User: The target is the very short patch repair endonuclease from Bacteroidota.

Target sequence: MDNLTPEQRRKNMQAIKSTATKDEVRIAKALWQLGYRYRKNNKKVFGKPDLTFAKYKIAIFIDSEFFHGKDWDLNQERIKSNREYWIPKIERNRKRDAEVNAYLISEEWKVIRFWSKEIQKELDTCLLKVQSEIEFSKSKSEGK

Starting minibinder sequence: QKSIFKKIAKFFKKLFFAVRKKLYSKGFKDYSHFSPKDSKLKKLLKVALLKYLFFKRLAKAFQ

All structures and binding effects here are computed, and none has been tested experimentally.

What do p.Arg20Tyr and p.Tyr31Lys do to the binder's affinity for the target?

Advisor: They lower predicted affinity. In the binder's first helix, Tyr20 trades arginine's salt bridge with target Glu133 and contact with Phe136 for hydrogen bonds to Lys129 and Glu133. In the loop, Lys31 finds no steady partner, whereas tyrosine rests against target Asn101, Ile105 and Val111. Either loss could matter, and the starting design remains the parent.

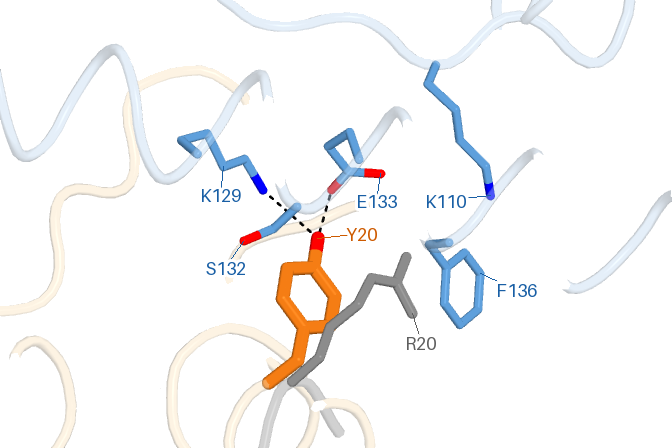
Close-up of p.Arg20Tyr near target Lys129, Glu133 and Phe136, with the old side chain gray, the new one orange and target residues blue. These views use one predicted model apiece and draw its polar contacts as dashes; some don't hold up in repeat predictions, and the text doesn't count them.

User: Explain how p.Phe16Asn with p.His33Asn changes binding.

Advisor: It severely erodes predicted binding, leaving no reliable docking arrangement. The parent's Phe16 lies against target Ser132, Glu135 and Phe136, while its His33 hydrogen-bonds to Asp63 and touches Arg113, Phe114 and Trp115. Small, polar asparagine probably cannot replace the phenylalanine ring, though this trial cannot separate the substitutions.

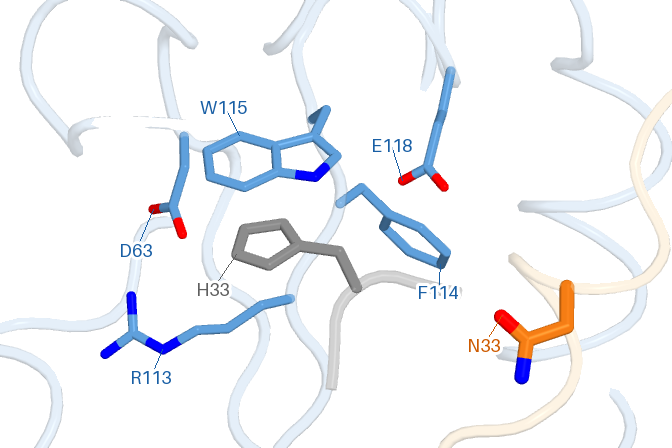
p.His33Asn overlaid on the parent's pose, near target Asp63, Arg113 and Trp115.

User: Does the p.Ser32Asn, p.Lys56Phe variant weaken or strengthen the association?

Advisor: It greatly weakens the modeled association, and the binder's placement becomes uncertain. Its loop residue Ser32 only grazes target Arg113, but Lys56, in the second helix, forms a salt bridge with target Glu142. Phenylalanine cannot supply that charge, and asparagine may also suit the loop poorly.

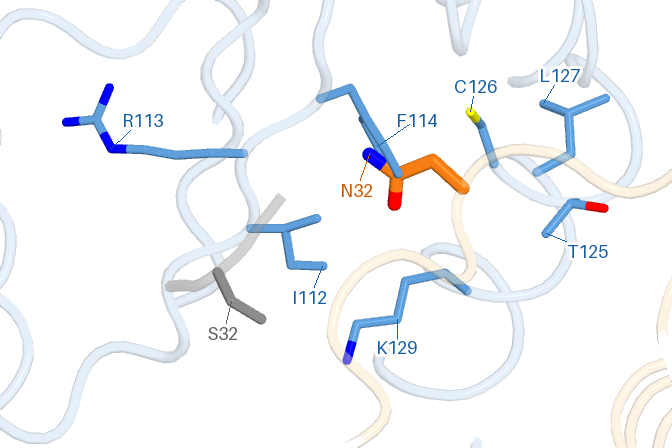
p.Ser32Asn overlaid on the parent's pose, near target Arg113, Phe114 and Lys129.

User: Do p.Tyr24Lys and p.Tyr31Gln help or hurt?

Advisor: They are predicted to hurt badly, with no dependable fit. The binder's Tyr24, in the first helix, hydrogen-bonds to target Glu133, and its Tyr31 adds a backbone hydrogen bond with Val111 to its side-chain contacts. Replacing both rings with flexible polar chains may remove too much support.

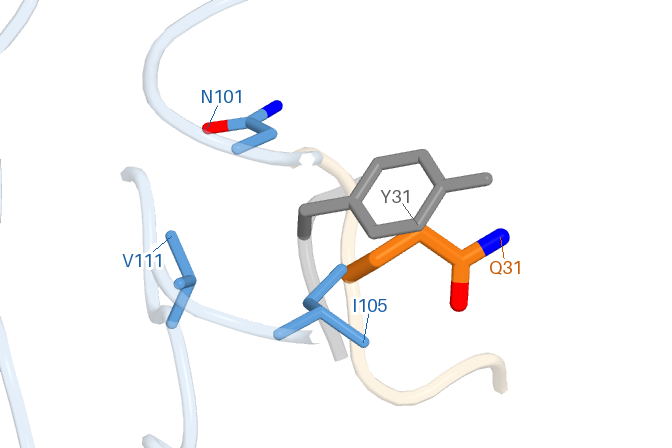
p.Tyr31Gln with target Asn101, Ile105 and Val111.

User: What do p.Leu49His and p.Leu53His do to affinity?

Advisor: They sharply lower predicted affinity, and no convincing complex emerges. Both leucines are in the binder's second helix, with Leu49 against target Gln131, Ser132 and Glu135, and Leu53 against Glu135. Even polar residues offer carbon atoms to pack against, and leucine probably covers them better than a rigid, polar histidine.

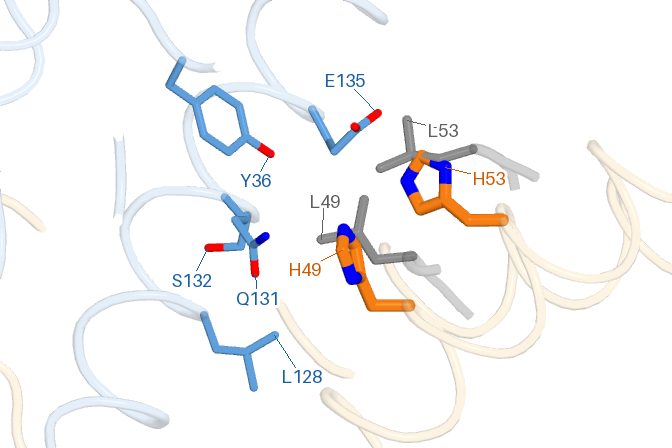
p.Leu49His and p.Leu53His with target Gln131, Ser132 and Glu135.

User: Briefly, how do p.His33Glu and p.Phe34Asn change binding?

Advisor: They leave predicted binding about as it is, so the parent stays. The binder's loop gives up His33's contacts around target Asp63 and Trp115, and Phe34's light touch on Arg113, Glu118 and Lys129. Neither replacement finds a steady partner, and the binder shifts. The contacts do not explain this tolerance, but His33 appears dispensable, which casts suspicion on p.Phe16Asn in the earlier pair.

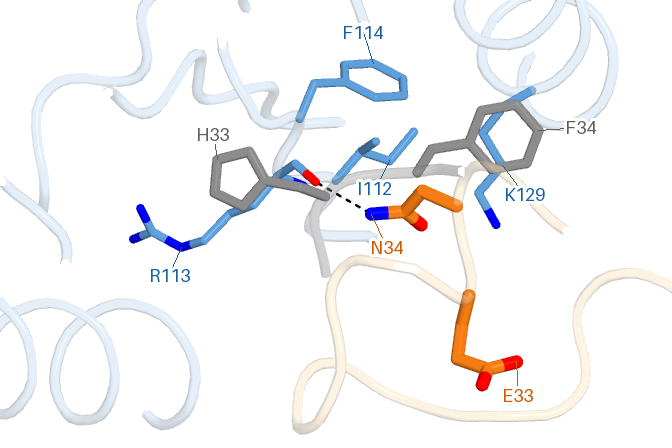
p.His33Glu and p.Phe34Asn near target Arg113, Phe114 and Lys129, with the parent overlaid on the variant's pose.

User: Do p.Tyr52Leu and p.Lys56Leu weaken or strengthen the association?

Advisor: They weaken it markedly in the prediction, which settles on no trustworthy arrangement. The binder's Tyr52, in the second helix, only brushes target Ser139 and Glu142. Removing Lys56's salt bridge with Glu142 is the more obvious cost, though the tyrosine could matter too.

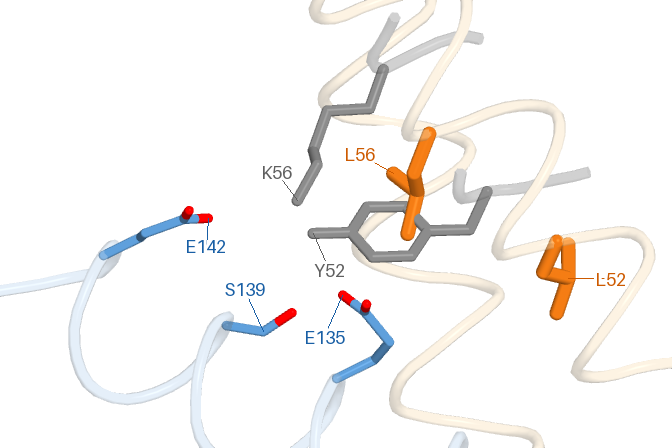
p.Tyr52Leu and p.Lys56Leu overlaid on the parent's pose, near target Glu135, Ser139 and Glu142.

User: Does pairing p.Phe16Leu with p.Lys46Glu help or hurt?

Advisor: It hurts predicted binding. The binder's Leu16 only skims target Ser132 and Glu135 and misses Phe136. Glu46, in the second helix, touches target Leu128 as lysine does, while binder Lys56 switches its salt bridge from Glu142 to Glu135. Leucine seems a poor stand-in for the broad ring, although the charge reversal may contribute.

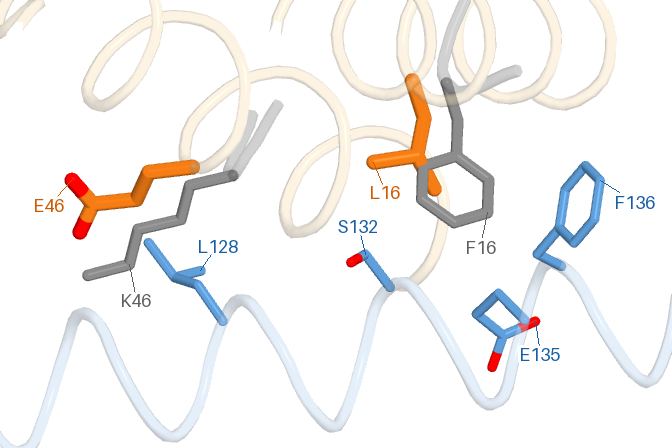
p.Phe16Leu and p.Lys46Glu with target Leu128, Ser132, Glu135 and Phe136.

User: What do p.Lys29Phe and p.Tyr31Arg do to affinity?

Advisor: They raise predicted affinity greatly, and this variant becomes the parent. In the binder's loop, Lys29 only grazes target Lys129, a like charge, whereas Phe29 lies against Lys129, Ser132 and Glu133. Arg31 leaves tyrosine's site to form a salt bridge with target Asp63 and rest against Arg113, Phe114 and Trp115, despite Arg113's positive charge.

Arg31 thus largely takes over from binder His33, while binder Ser32 gains hydrogen bonds to target Trp115 and Glu118. The loop appears better seated, but the credit belongs to the pair.

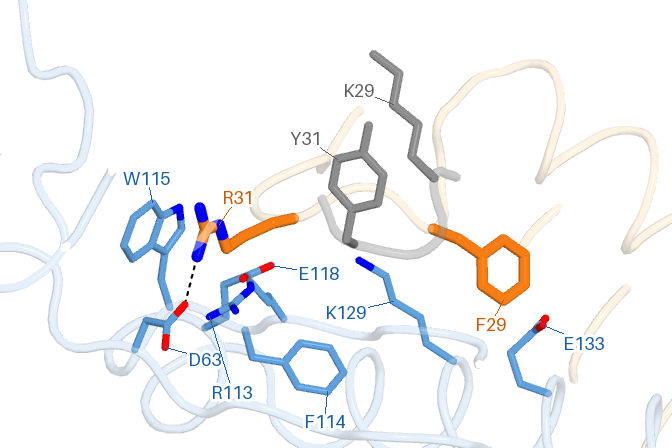
p.Lys29Phe and p.Tyr31Arg near target Asp63, Trp115, Lys129 and Glu133, with the earlier binder overlaid on the variant's pose.

User: In short, how do p.Arg20Tyr and p.Arg31Lys change this parent's binding?

Advisor: They erode predicted binding heavily, leaving its position unresolved. The parent's Arg20 pairs with target Glu133, and its Arg31 with Asp63. Tyrosine lacks the charge, while lysine keeps it but lacks arginine's flat end group, which suits both carboxylates and aromatic rings. Tyr20 and Lys31 also appear together in the first trial, so their effects remain entangled.

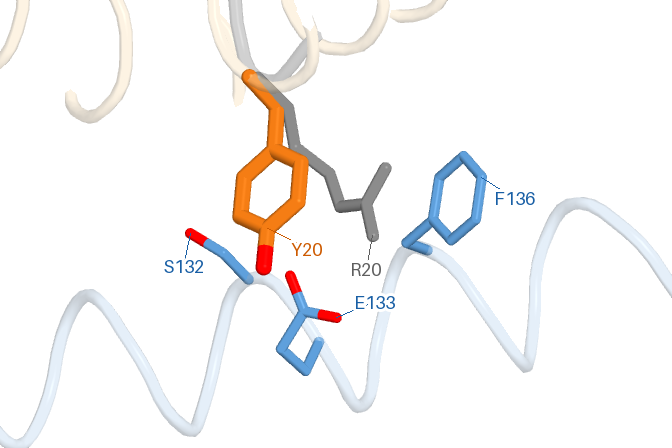
p.Arg20Tyr overlaid on the parent's pose, near target Ser132, Glu133 and Phe136.

User: Does the p.Phe17Glu, p.Ser32Gly variant weaken or strengthen the association?

Advisor: It strengthens the modeled association and becomes the parent. In the binder's first helix, Phe17 touches target Phe136, Ser139 and Lys140; Glu17 keeps the Phe136 contact and hydrogen-bonds to Ser139. Gly32 loses serine's hydrogen bond to target Trp115 but retains the backbone bond to Glu118.

Elsewhere, binder Lys42 gains contact with target Thr125, and binder Tyr24 loses a hydrogen bond to Lys110. The gain could come from glutamate's new bond, glycine's backbone freedom, or both.

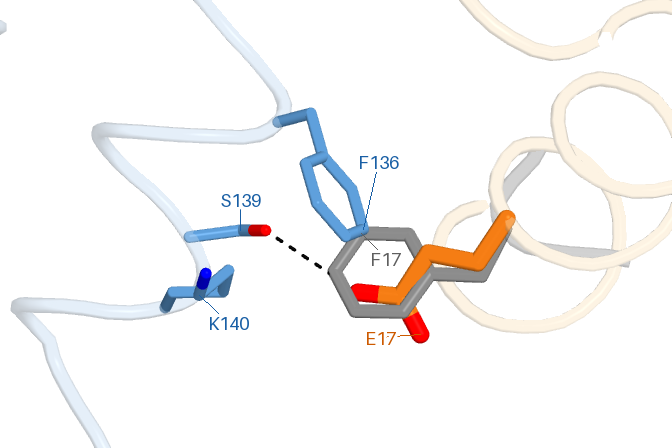
p.Phe17Glu with target Phe136, Ser139 and Lys140.

User: Do p.Phe16Ile and p.Gly32Ala help or hurt?

Advisor: They hurt predicted binding severely, and no credible docking remains. The parent's Phe16 covers target Ser132 and Phe136, which branched isoleucine may do less well. Alanine could also restrict the loop where Gly32's backbone bonds to target Glu118. Serine makes that bond too, however, so glycine is not strictly required for it.

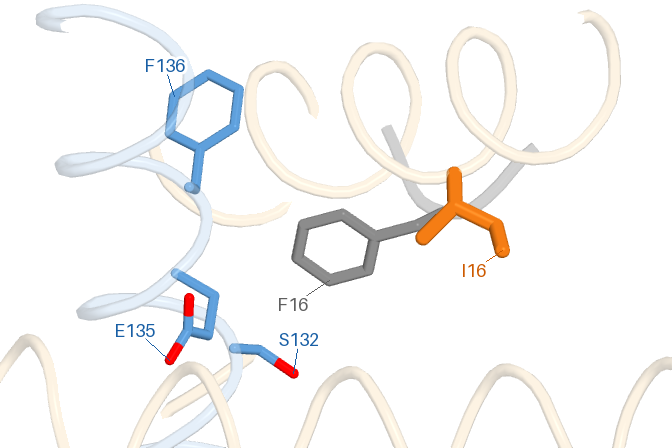
p.Phe16Ile overlaid on the parent's pose, near target Ser132, Glu135 and Phe136.

User: What do p.Gly32Lys and p.Lys56Leu do to affinity?

Advisor: They lower predicted affinity. The binder loses both the backbone hydrogen bond from position 32 to target Glu118 and the salt bridge from position 56 to Glu142. Neither new residue makes a lasting contact, so placing a lysine near acidic Glu118 does not ensure that they pair.

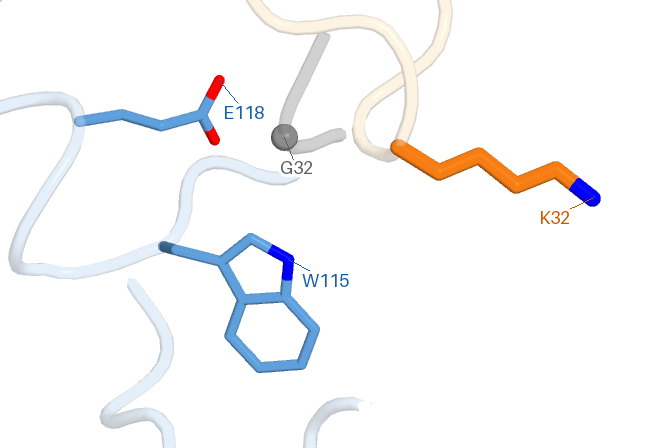
p.Gly32Lys with target Trp115 and Glu118.

User: How do p.Phe28Met and p.Lys56Phe change binding?

Advisor: They erode modeled binding substantially. The parent's loop residue Phe28 rests on target Thr125 and Lys129, with a backbone hydrogen bond to the latter; Met28 holds neither. Phe56 merely brushes target Glu142. The binder shifts, and its Arg31 loses target Asp63 as His33 returns there. The ring at 28 may help position the loop, though the lost Lys56 charge clouds that inference.

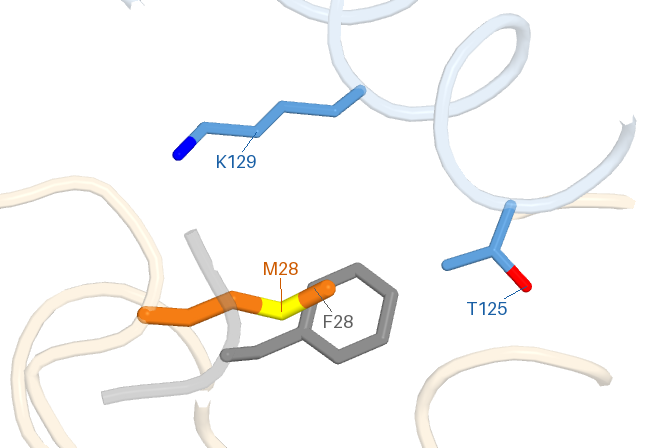
p.Phe28Met with target Thr125 and Lys129.

User: Do p.Lys42Arg and p.Leu49Lys weaken or strengthen the association?

Advisor: They are predicted to weaken it greatly. In the binder's second helix, Lys42 hydrogen-bonds to target Thr125 and lies against Leu128, whereas Arg42 only grazes Leu128. Lys49 still touches target Glu135 and gains a hydrogen bond to Gln131 in place of leucine's packing. That bond evidently does not compensate, perhaps because partly burying a charge is costly.

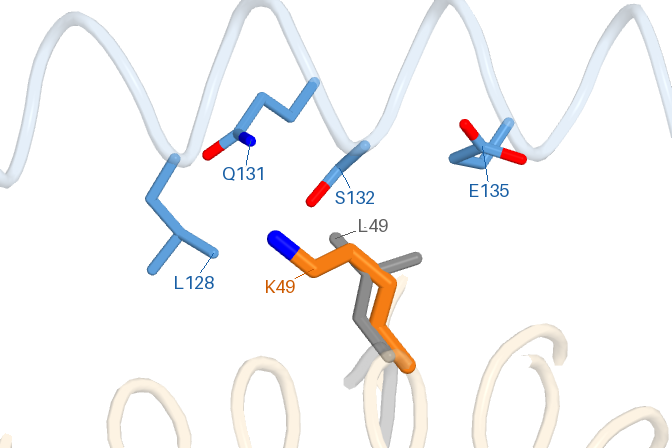
p.Leu49Lys with target Leu128, Gln131, Ser132 and Glu135.

User: Does combining p.Phe29Leu and p.Lys56Gln help or hurt?

Advisor: It hurts predicted binding badly, with no reliable placement. Leucine offers less flat surface than the parent's Phe29 spreads over target Lys129, Ser132 and Glu133. Glutamine can hydrogen-bond but cannot reproduce Lys56's salt bridge with target Glu142. Either could explain the decline.

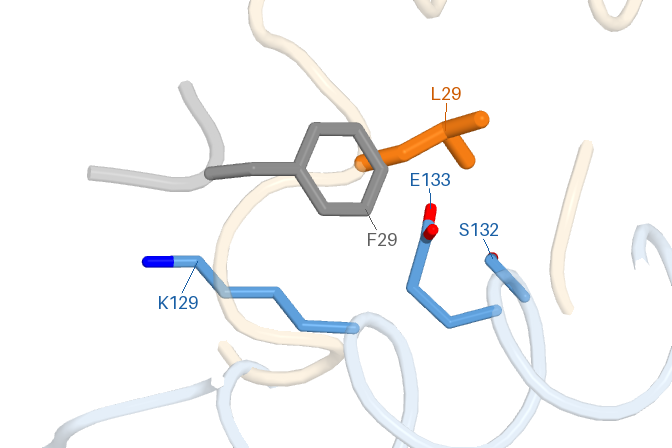
p.Phe29Leu overlaid on the parent's pose, near target Lys129, Ser132 and Glu133.

User: What do p.Arg20His and p.Leu53His do to affinity?

Advisor: They lower predicted affinity steeply, leaving the docking in doubt. Shorter and mostly neutral, histidine is unlikely to match binder Arg20's salt bridge with target Glu133 or its reach to Phe136. At position 53, it again replaces a nonpolar contact with target Glu135.

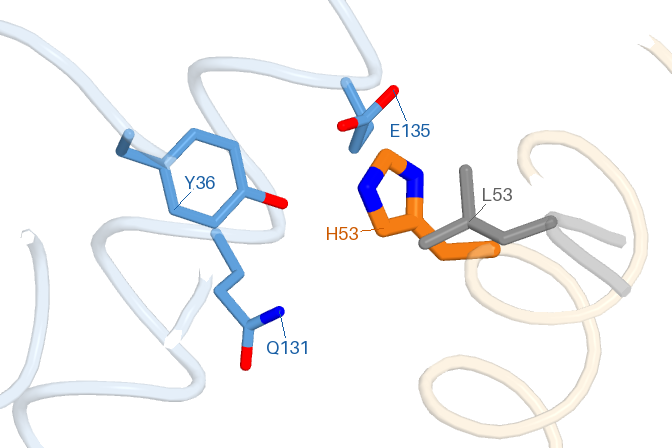
p.Leu53His overlaid on the parent's pose, near target Tyr36, Gln131 and Glu135.

User: Briefly, how do p.Phe29His and p.Gly32Val change binding?

Advisor: They erode predicted binding drastically, yielding no well-defined complex. Histidine keeps a ring at binder position 29 but is smaller and more polar than the phenylalanine lying on target Lys129, Ser132 and Glu133. Branched valine may strain the loop where Gly32 bonds to target Glu118.

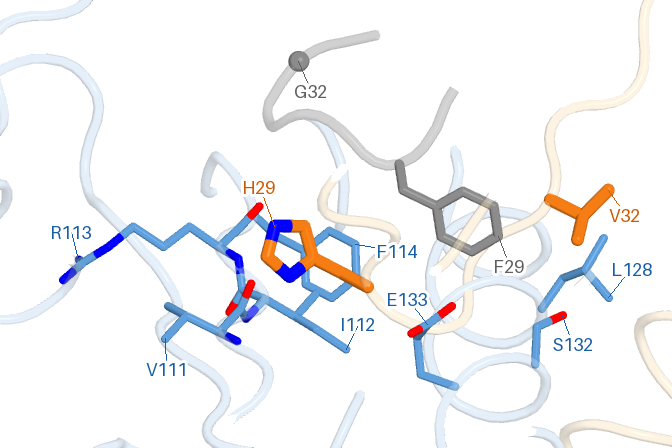
p.Phe29His and p.Gly32Val overlaid on the parent's pose, near target Arg113, Phe114, Ser132 and Glu133.

User: Which design is best overall?

Advisor: The parent carrying p.Phe17Glu, p.Lys29Phe, p.Tyr31Arg and p.Ser32Gly is predicted to bind far better than the starting design, with a confidently modeled interface.

Its sequence is: QKSIFKKIAKFFKKLFEAVRKKLYSKGFFDRGHFSPKDSKLKKLLKVALLKYLFFKRLAKAFQ

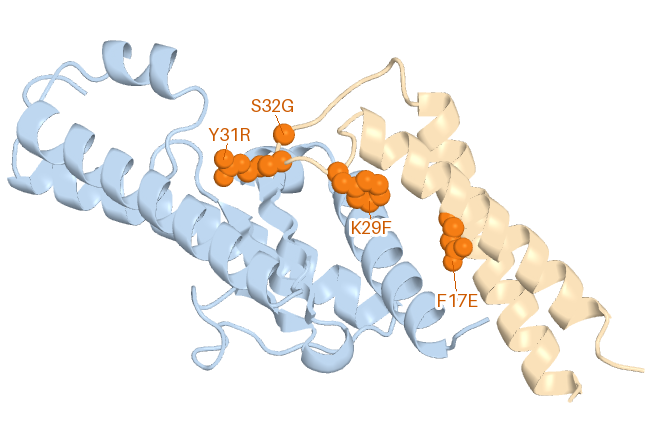
The final complex, with the target pale blue, the binder pale orange and side chains that differ from the start shown as orange spheres.

User: What does this target want from a binder?

Advisor: The predictions favor broad nonpolar side chains along the target helix running from Thr125 to Glu142. These are phenylalanines at binder positions 16, 28 and 29, together covering target Thr125, Lys129, Ser132, Glu133 and Phe136, and leucines at 45, 49 and 53, along Leu128, Gln131 and Glu135.

They also favor salt bridges from binder Arg20 to target Glu133, Arg31 to Asp63 and Lys56 to Glu142, with Arg31 resting against Trp115. Hydrogen bonds complete the interface, from binder Glu17 to target Ser139, Lys42 to Thr125, and the backbone of a small residue at 32, glycine in the best design, to Glu118.

Because every trial pairs substitutions, these preferences are inferences. The predictions argue against replacing those phenylalanines, putting polar residues at 49 or 53, adding bulk at 32, or removing the charge at 20 or 56. Even swapping arginine and lysine at 31 or 42 looks risky.